Mutating a minibinder against a fungal winged helix domain

The starting design is a helical minibinder of 70 residues that rests its second and third helices against the target, the homologous-pairing protein 2 winged helix domain-containing protein from Agaricomycetes.

Target sequence: MSTKPKQEAKVAVLKGQEAEDKVLEYVKKMNRPYGAVDVAANLKGAVPKTATQKILVALAEKGELTQKVYGKTTFFVYNQEKIDSLPPDKIADLKSELAKIEGENKALAAEVKSHSSELAKIKATPTDEEIDRQIADVQKAVW

Starting design: SEEEFDEHREALERARNGEMSEEEIEDFIKYAMRVFASLDEDNLRDRITFLEFWQLFQEVLQALDEQLAQ

The two are predicted to dock like this:
Amino acid sequence: MSTKPKQEAKVAVLKGQEAEDKVLEYVKKMNRPYGAVDVAANLKGAVPKTATQKILVALAEKGELTQKVYGKTTFFVYNQEKIDSLPPDKIADLKSELAKIEGENKALAAEVKSHSSELAKIKATPTDEEIDRQIADVQKAVW
Amino acid sequence: SEEEFDEHREALERARNGEMSEEEIEDFIKYAMRVFASLDEDNLRDRITFLEFWQLFQEVLQALDEQLAQ
Repeated sequence: MSTKPKQEAKVAVLKGQEAEDKVLEYVKKMNRPYGAVDVAANLKGAVPKTATQKILVALAEKGELTQKVYGKTTFFVYNQEKIDSLPPDKIADLKSELAKIEGENKALAAEVKSHSSELAKIKATPTDEEIDRQIADVQKAVW
Repeated sequence: SEEEFDEHREALERARNGEMSEEEIEDFIKYAMRVFASLDEDNLRDRITFLEFWQLFQEVLQALDEQLAQ
């Protein structure tokens, strides 16, 4: 059909579906509220500002994103109903994991402190030469 | 930070009381988006903080939606 044999060199610029997929993938991955300007900025020109806004609205109309408008402020977020929302247990699980890691760090810090204290005792111990010199110094002082 | 949590809790109370003006709502939304942007997803402490802010933010949004529906 087309007389042009080269297809690969310009794919990213030419396809609306690829732009739509990129915007959706980004917003889904980040899973936080975005304004259209912020999405466009974070995609670093891969999708122009005007196209980004149109895509976000279109995705929200399809139910892939949720659009919220509060006065002059509009934001978009991935549709939370499409995520298997973890119960509050996920926060509790992560807090338990953090407490475990912090306990392990505290134990390691205590071990390092113990080794440092032990090393300081070894360095404070006189060498045989230092002991011999001290003995000699004492003997001179008597005599 | 605890100050950021306190600000969100205050916004929630004001929203539940119907006390937020349109400008205050807009300012809160912009502030919340900056808080989310400041958190590092690879940091476990920040991931926990993110989830806690997300829950609180959604409570504020629900309260705002109820206020505006009136």

The binder's second helix and the far end of its third cover a pair of target strands bearing Y70 and F75, along with a neighbouring loop bearing R32 and P33. The near end of the third helix lies against a target helix that presents I91, L94, K95 and L98. All structures here are computed, and every change in binding reflects how a prediction model rates the mutant's interface, with nothing measured. Each mutant is made from the working design, the best one so far, and compared with it.

The first mutant is I25M, in the binder's second helix, where the isoleucine rests against the target's Y70. Predicted affinity decreases sharply, and the model can no longer place the binder with confidence. Methionine is also hydrophobic, but it is longer, unbranched and more flexible, so the site may depend on the compact shape of isoleucine. I25 stays.

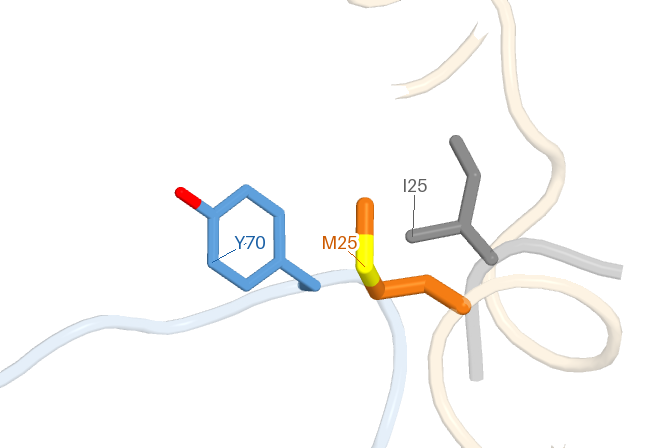
I25M overlaid on the working design's pose beside target Y70, with the old side chain in gray, the new one in orange and target residues in blue. These views use one predicted model apiece and draw its polar contacts as dashes; only those that persist from model to model count as bonds in the text.

R45M changes an arginine in the third helix that lies against the target's L98 and forms a salt bridge with its E102. The prediction is essentially unchanged. Methionine keeps the L98 contact and gives up the bridge, while elsewhere the binder's M33 picks up the target's F75. The nonpolar stem of the arginine may matter more than its charge. With no gain, the mutation is not kept.

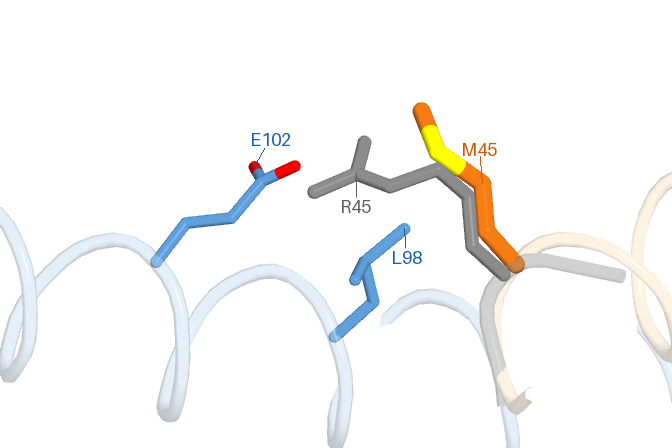
R45M with target L98 and E102.

In the loop between the binder's second and third helices, E41 only grazes the target's M30. The mutant E41I comes out level in the prediction. Isoleucine makes fuller contact with M30, and the contact between binder M33 and target F75 appears again, but these bring no clear benefit. The working design keeps its glutamate.

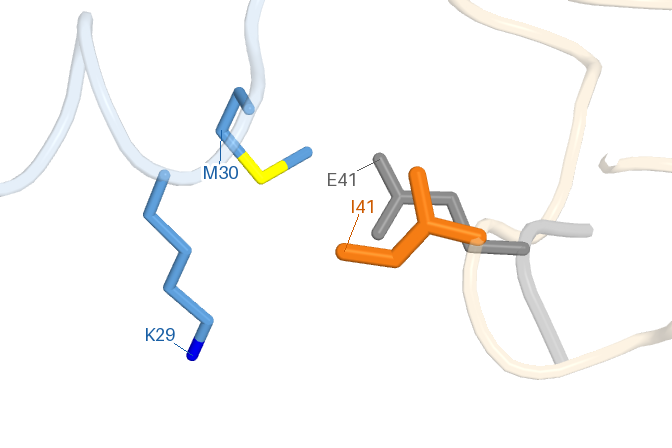
E41I with target K29 and M30.

E41D keeps the charge at the same position, next to the target's M30, and shortens the side chain by one carbon. This mutant is predicted to bind more weakly. Aspartate still only brushes M30, and binder M33 again reaches target F75, so the contacts do not explain the loss. Perhaps the loop dislikes a charge held so close to its backbone, which neither glutamate nor isoleucine imposes. The mutation is dropped.

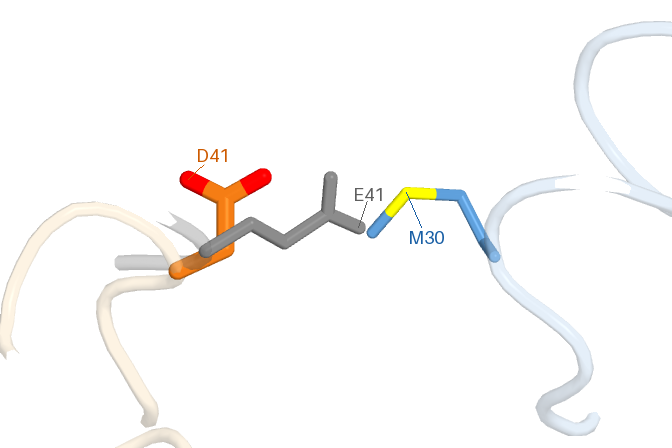
E41D with target M30.

I29R puts a long, charged side chain in the second helix, where isoleucine nestles among the target's Y70, T73 and F75. By the model, the mutant is far less likely to bind. No reliable arrangement of the two chains emerges. The likely reason is that this largely nonpolar patch would strip water from the arginine without offering an acidic partner in return.

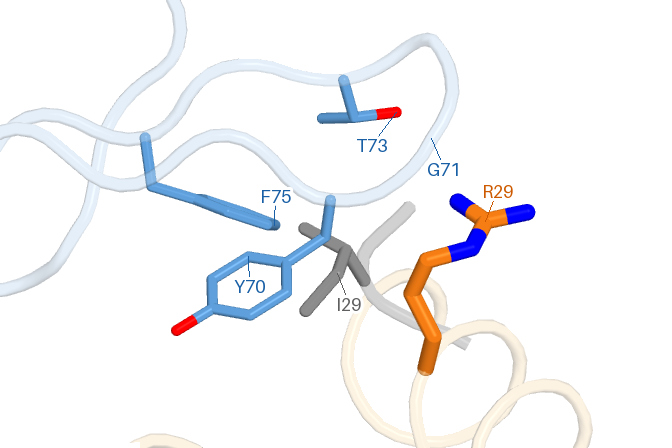
I29R with target Y70, G71, T73 and F75.

One helical turn earlier, I25R replaces the isoleucine that touches the target's Y70. It comes out far behind in the prediction, with the binder's position left uncertain. Arginine can stack on aromatic rings, but nothing suggests that it does so usefully here. Since both methionine and arginine fare badly, the position seems to want a compact, branched side chain, and both I25 and I29 remain.

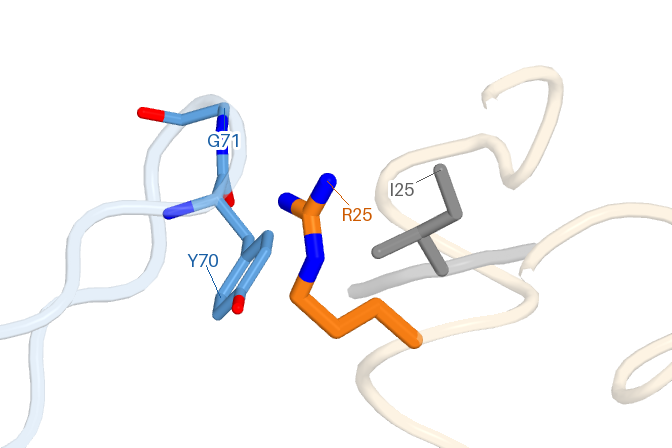
I25R overlaid on the working design's pose, with target Y70 and G71.

A37I enlarges a residue late in the second helix, where alanine has only a glancing contact with the target's R32. Predicted affinity decreases steeply, and the model finds no convincing way to dock the mutant. A light contact need not mean spare room. Isoleucine may crowd the target loop or the binder's own neighbouring residues, so the alanine is retained.

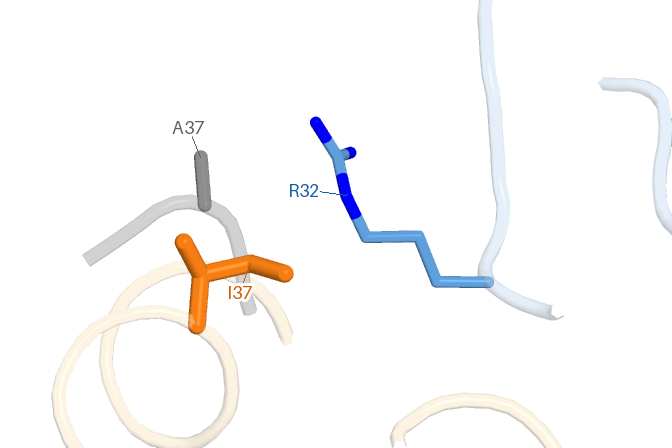
A37I overlaid on the working design's pose, with target R32.

I29A trims the side chain that sits among the target's Y70, T73 and F75 down to a methyl group. The mutant is predicted to bind much more weakly, and its placement is unreliable. Alanine suits a helix well, so the probable cause is the hydrophobic surface removed. Together with I29R, this suggests that the position must be both filled and nonpolar, as it is with the isoleucine that stays.

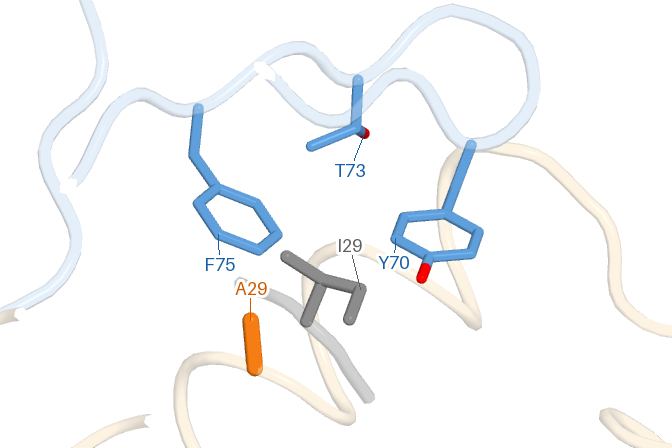
I29A overlaid on the working design's pose, with target Y70, T73 and F75.

Toward the end of the third helix, L64 just skims the target's Y70. The mutant L64M is much less likely to bind, by the model, which cannot settle on a complex. So faint a contact hardly accounts for so large a loss. Leucine may help hold the binder's own helices in position around Y70, and it is left in place.

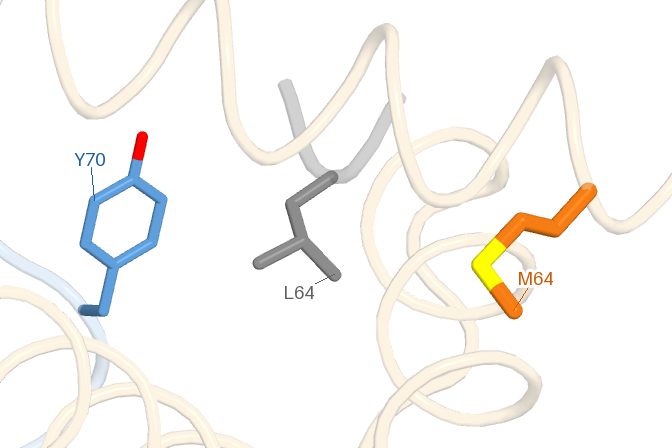
L64M overlaid on the working design's pose, with target Y70.

M33V shortens a second-helix residue that leans on P33 and Y34 in the target's loop. The prediction puts this mutant far behind and offers no trustworthy binding mode. Valine probably cannot span the distance that methionine covers, and branching next to the backbone also makes it a poorer helix former. The working design keeps M33.

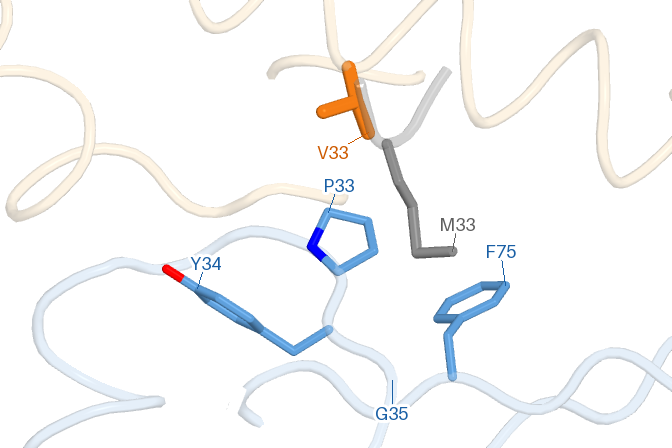
M33V overlaid on the working design's pose, with target P33, Y34, G35 and F75.

F57I removes an aromatic ring from the third helix, where it contacts the target's P33 and F75. There is a large decrease in predicted affinity, and the docking again becomes uncertain. Aromatic rings pair well with both proline and phenylalanine, and the smaller isoleucine probably cannot join these loop and strand residues in the same way. F57 is retained.

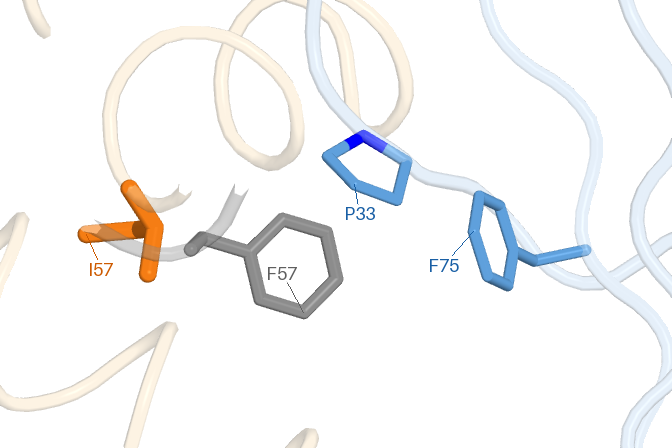
F57I overlaid on the working design's pose, with target P33 and F75.

Its neighbour Q58 makes only slight contact with the target's Q80. With Q58L, predicted affinity holds about steady. Leucine has no lasting contact with the target, although elsewhere binder M33, R47 and L51 gain contacts with target F75, L94 and K90, respectively. The glutamine's touch on Q80 appears dispensable, and the extra contacts bring no clear advantage, so the mutation is set aside.

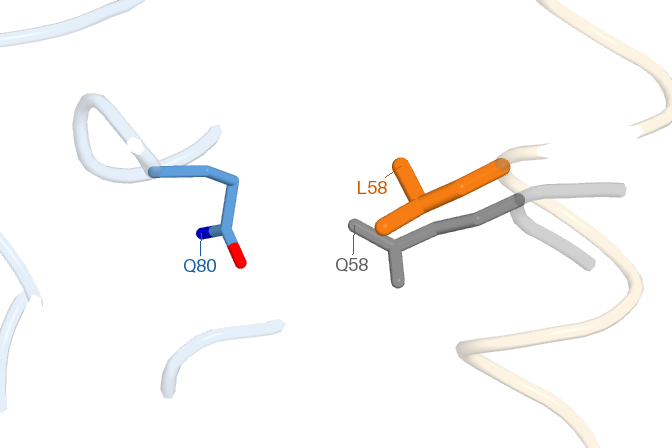
Q58L with target Q80.

L61I swaps leucine for its isomer at a third-helix position that lies against the target's Y70 and F75. This mutant is predicted to bind more tightly. Isoleucine touches the same rings, while binder E26 gains target T73 and binder M33 gains target F75. Moving the branch closer to the backbone may let the binder seat more snugly on the strands, though the M33 contact alone has also appeared in mutants that gain nothing. L61I enters the working design.

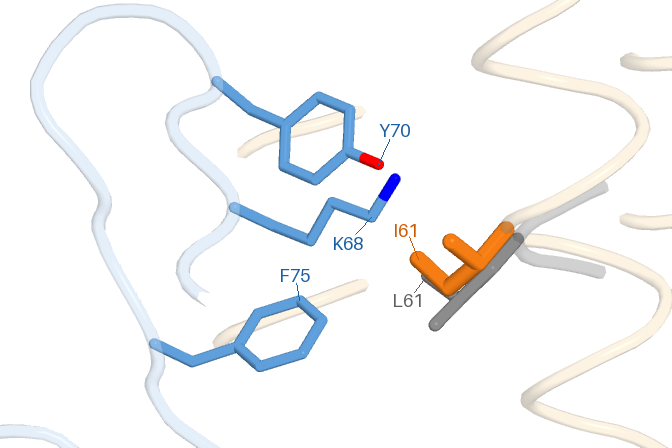
L61I with target K68, Y70 and F75.

E52F replaces a third-helix glutamate that touches the target's I91 and forms a salt bridge with its K95. The mutant comes out behind in the prediction. Phenylalanine lies against K95 but loses both the bridge and I91. The binder's F36 gains a backbone hydrogen bond to target R32, while its M33 and L44 lose target F75 and L94. A bulky ring seems a poor substitute for the charge pair and may shift the binder slightly, so E52 stays.

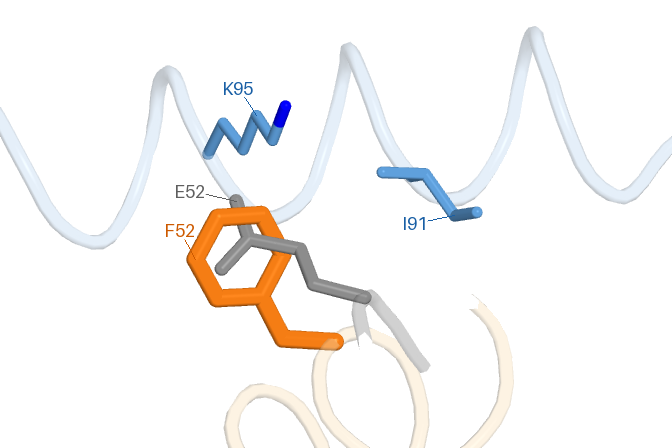
E52F with target I91 and K95.

D65A removes a carboxylate near the end of the third helix that forms a salt bridge with the target's K68 and a hydrogen bond with its Y70. By the model, binding becomes far less likely, and no dependable complex is found. Alanine can make neither interaction. The pair probably anchors this end of the binder, although one mutation cannot show which bond matters more. The aspartate is kept.

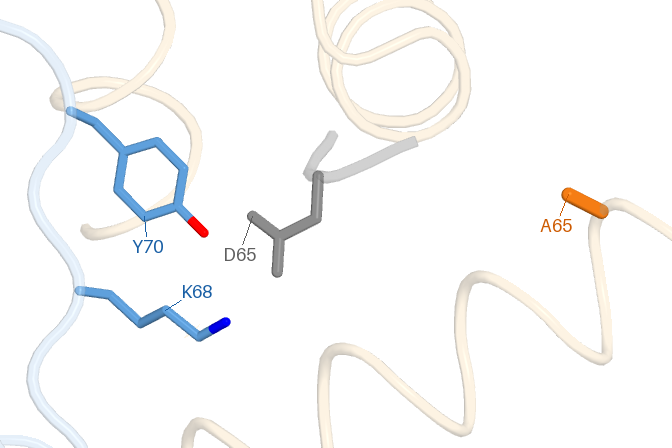
D65A overlaid on the working design's pose, with target K68 and Y70.

F50H exchanges one ring for another in the third helix, where phenylalanine rests against the target's R32. Predicted affinity increases. Histidine preserves that contact and adds hydrogen bonds to the backbone of target M30 and N31. Elsewhere, binder E41 forms a salt bridge with target K29 and binder R47 reaches target L94, while binder M33 loses target F75. A ring with polar nitrogens probably suits this exposed backbone better than one that cannot make such bonds. F50H joins L61I in the working design.

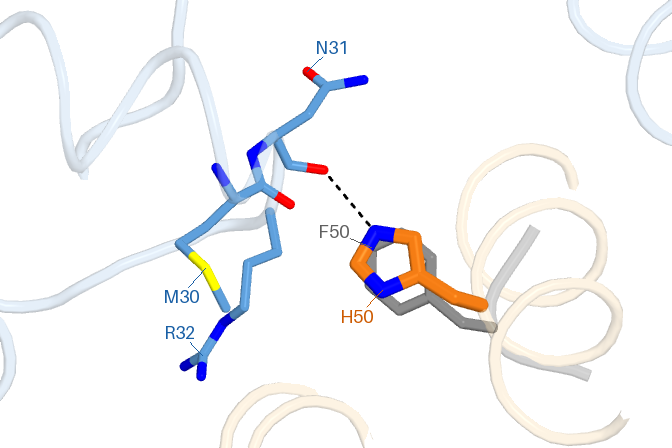
F50H with target M30, N31 and R32.

Q58N shortens the binder glutamine that lightly touches the target's Q80, keeping its amide group. The mutant is predicted to bind far more weakly. Asparagine makes no consistent target contact, and the bridge from binder E41 to target K29 disappears. Losing Q80 is an unlikely explanation, because leucine lost it without penalty in an earlier working design. Asparagine is a much poorer helix former than glutamine or leucine and may unsettle the helix beside F57. The glutamine remains.

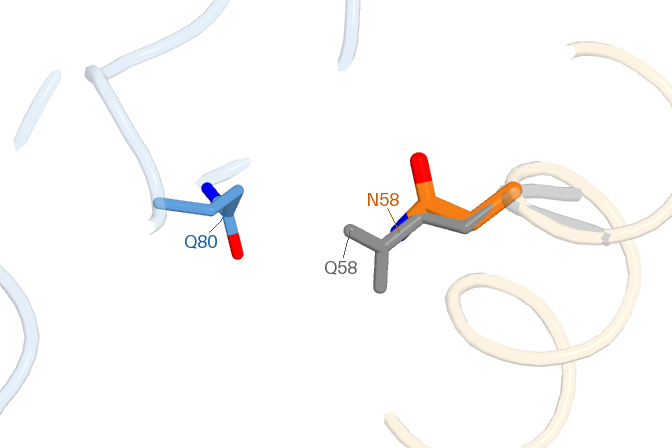
Q58N with target Q80.

F53L reduces the size of a third-helix residue that has no sustained contact with the target. The mutant comes out ahead in the prediction. Leucine does not engage the target either, and the only contact change is that binder Q55 loses target P87, which does not explain the gain. The effect may be indirect, through the way the binder's helices fit together. F53L is carried forward.

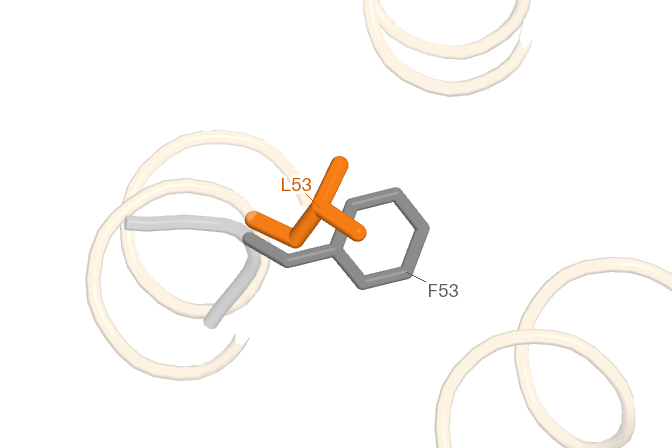
F53L, with no target residue close enough to be drawn.

The best design overall therefore carries L61I, F50H and F53L. It is predicted to bind much more tightly than the starting design, and the model is confident of its interface.

Final design: SEEEFDEHREALERARNGEMSEEEIEDFIKYAMRVFASLDEDNLRDRITHLELWQLFQEVIQALDEQLAQ

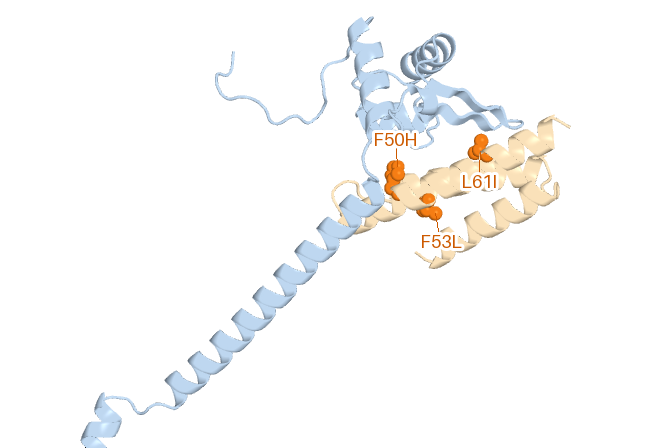
The final complex, with the target in pale blue, the binder in pale orange and the side chains changed by F50H, F53L and L61I as orange spheres.

Against this target, the predictions favor a closely fitted hydrophobic surface over the strand residues Y70 and F75 and the loop residue P33. On the binder, that means isoleucine at 25, 29 and 61, the reach of methionine at 33 and an aromatic ring at 57. Around this surface, they favor polar groups with specific partners: D65 for the target's K68 and Y70, E52 for its K95, and H50 for the backbone of its M30 and N31. The binder's W54 against target P33, V77 and Q80, and its L44, I48 and L51 along the target helix, also form part of the modelled interface, but their importance is untested.

The predictions tolerate methionine at binder position 45, isoleucine at 41 and leucine at 58, without rewarding them. They disfavor arginine on the aromatic patch, smaller side chains at 29, 33 or 57, extra bulk at 37, methionine at 25 or 64, loss of the acids at 52 and 65, and the short polar residues aspartate at 41 and asparagine at 58. Positions that make little or no contact still count, with the model preferring leucine at both 53 and 64, perhaps because they shape the surface the binder presents.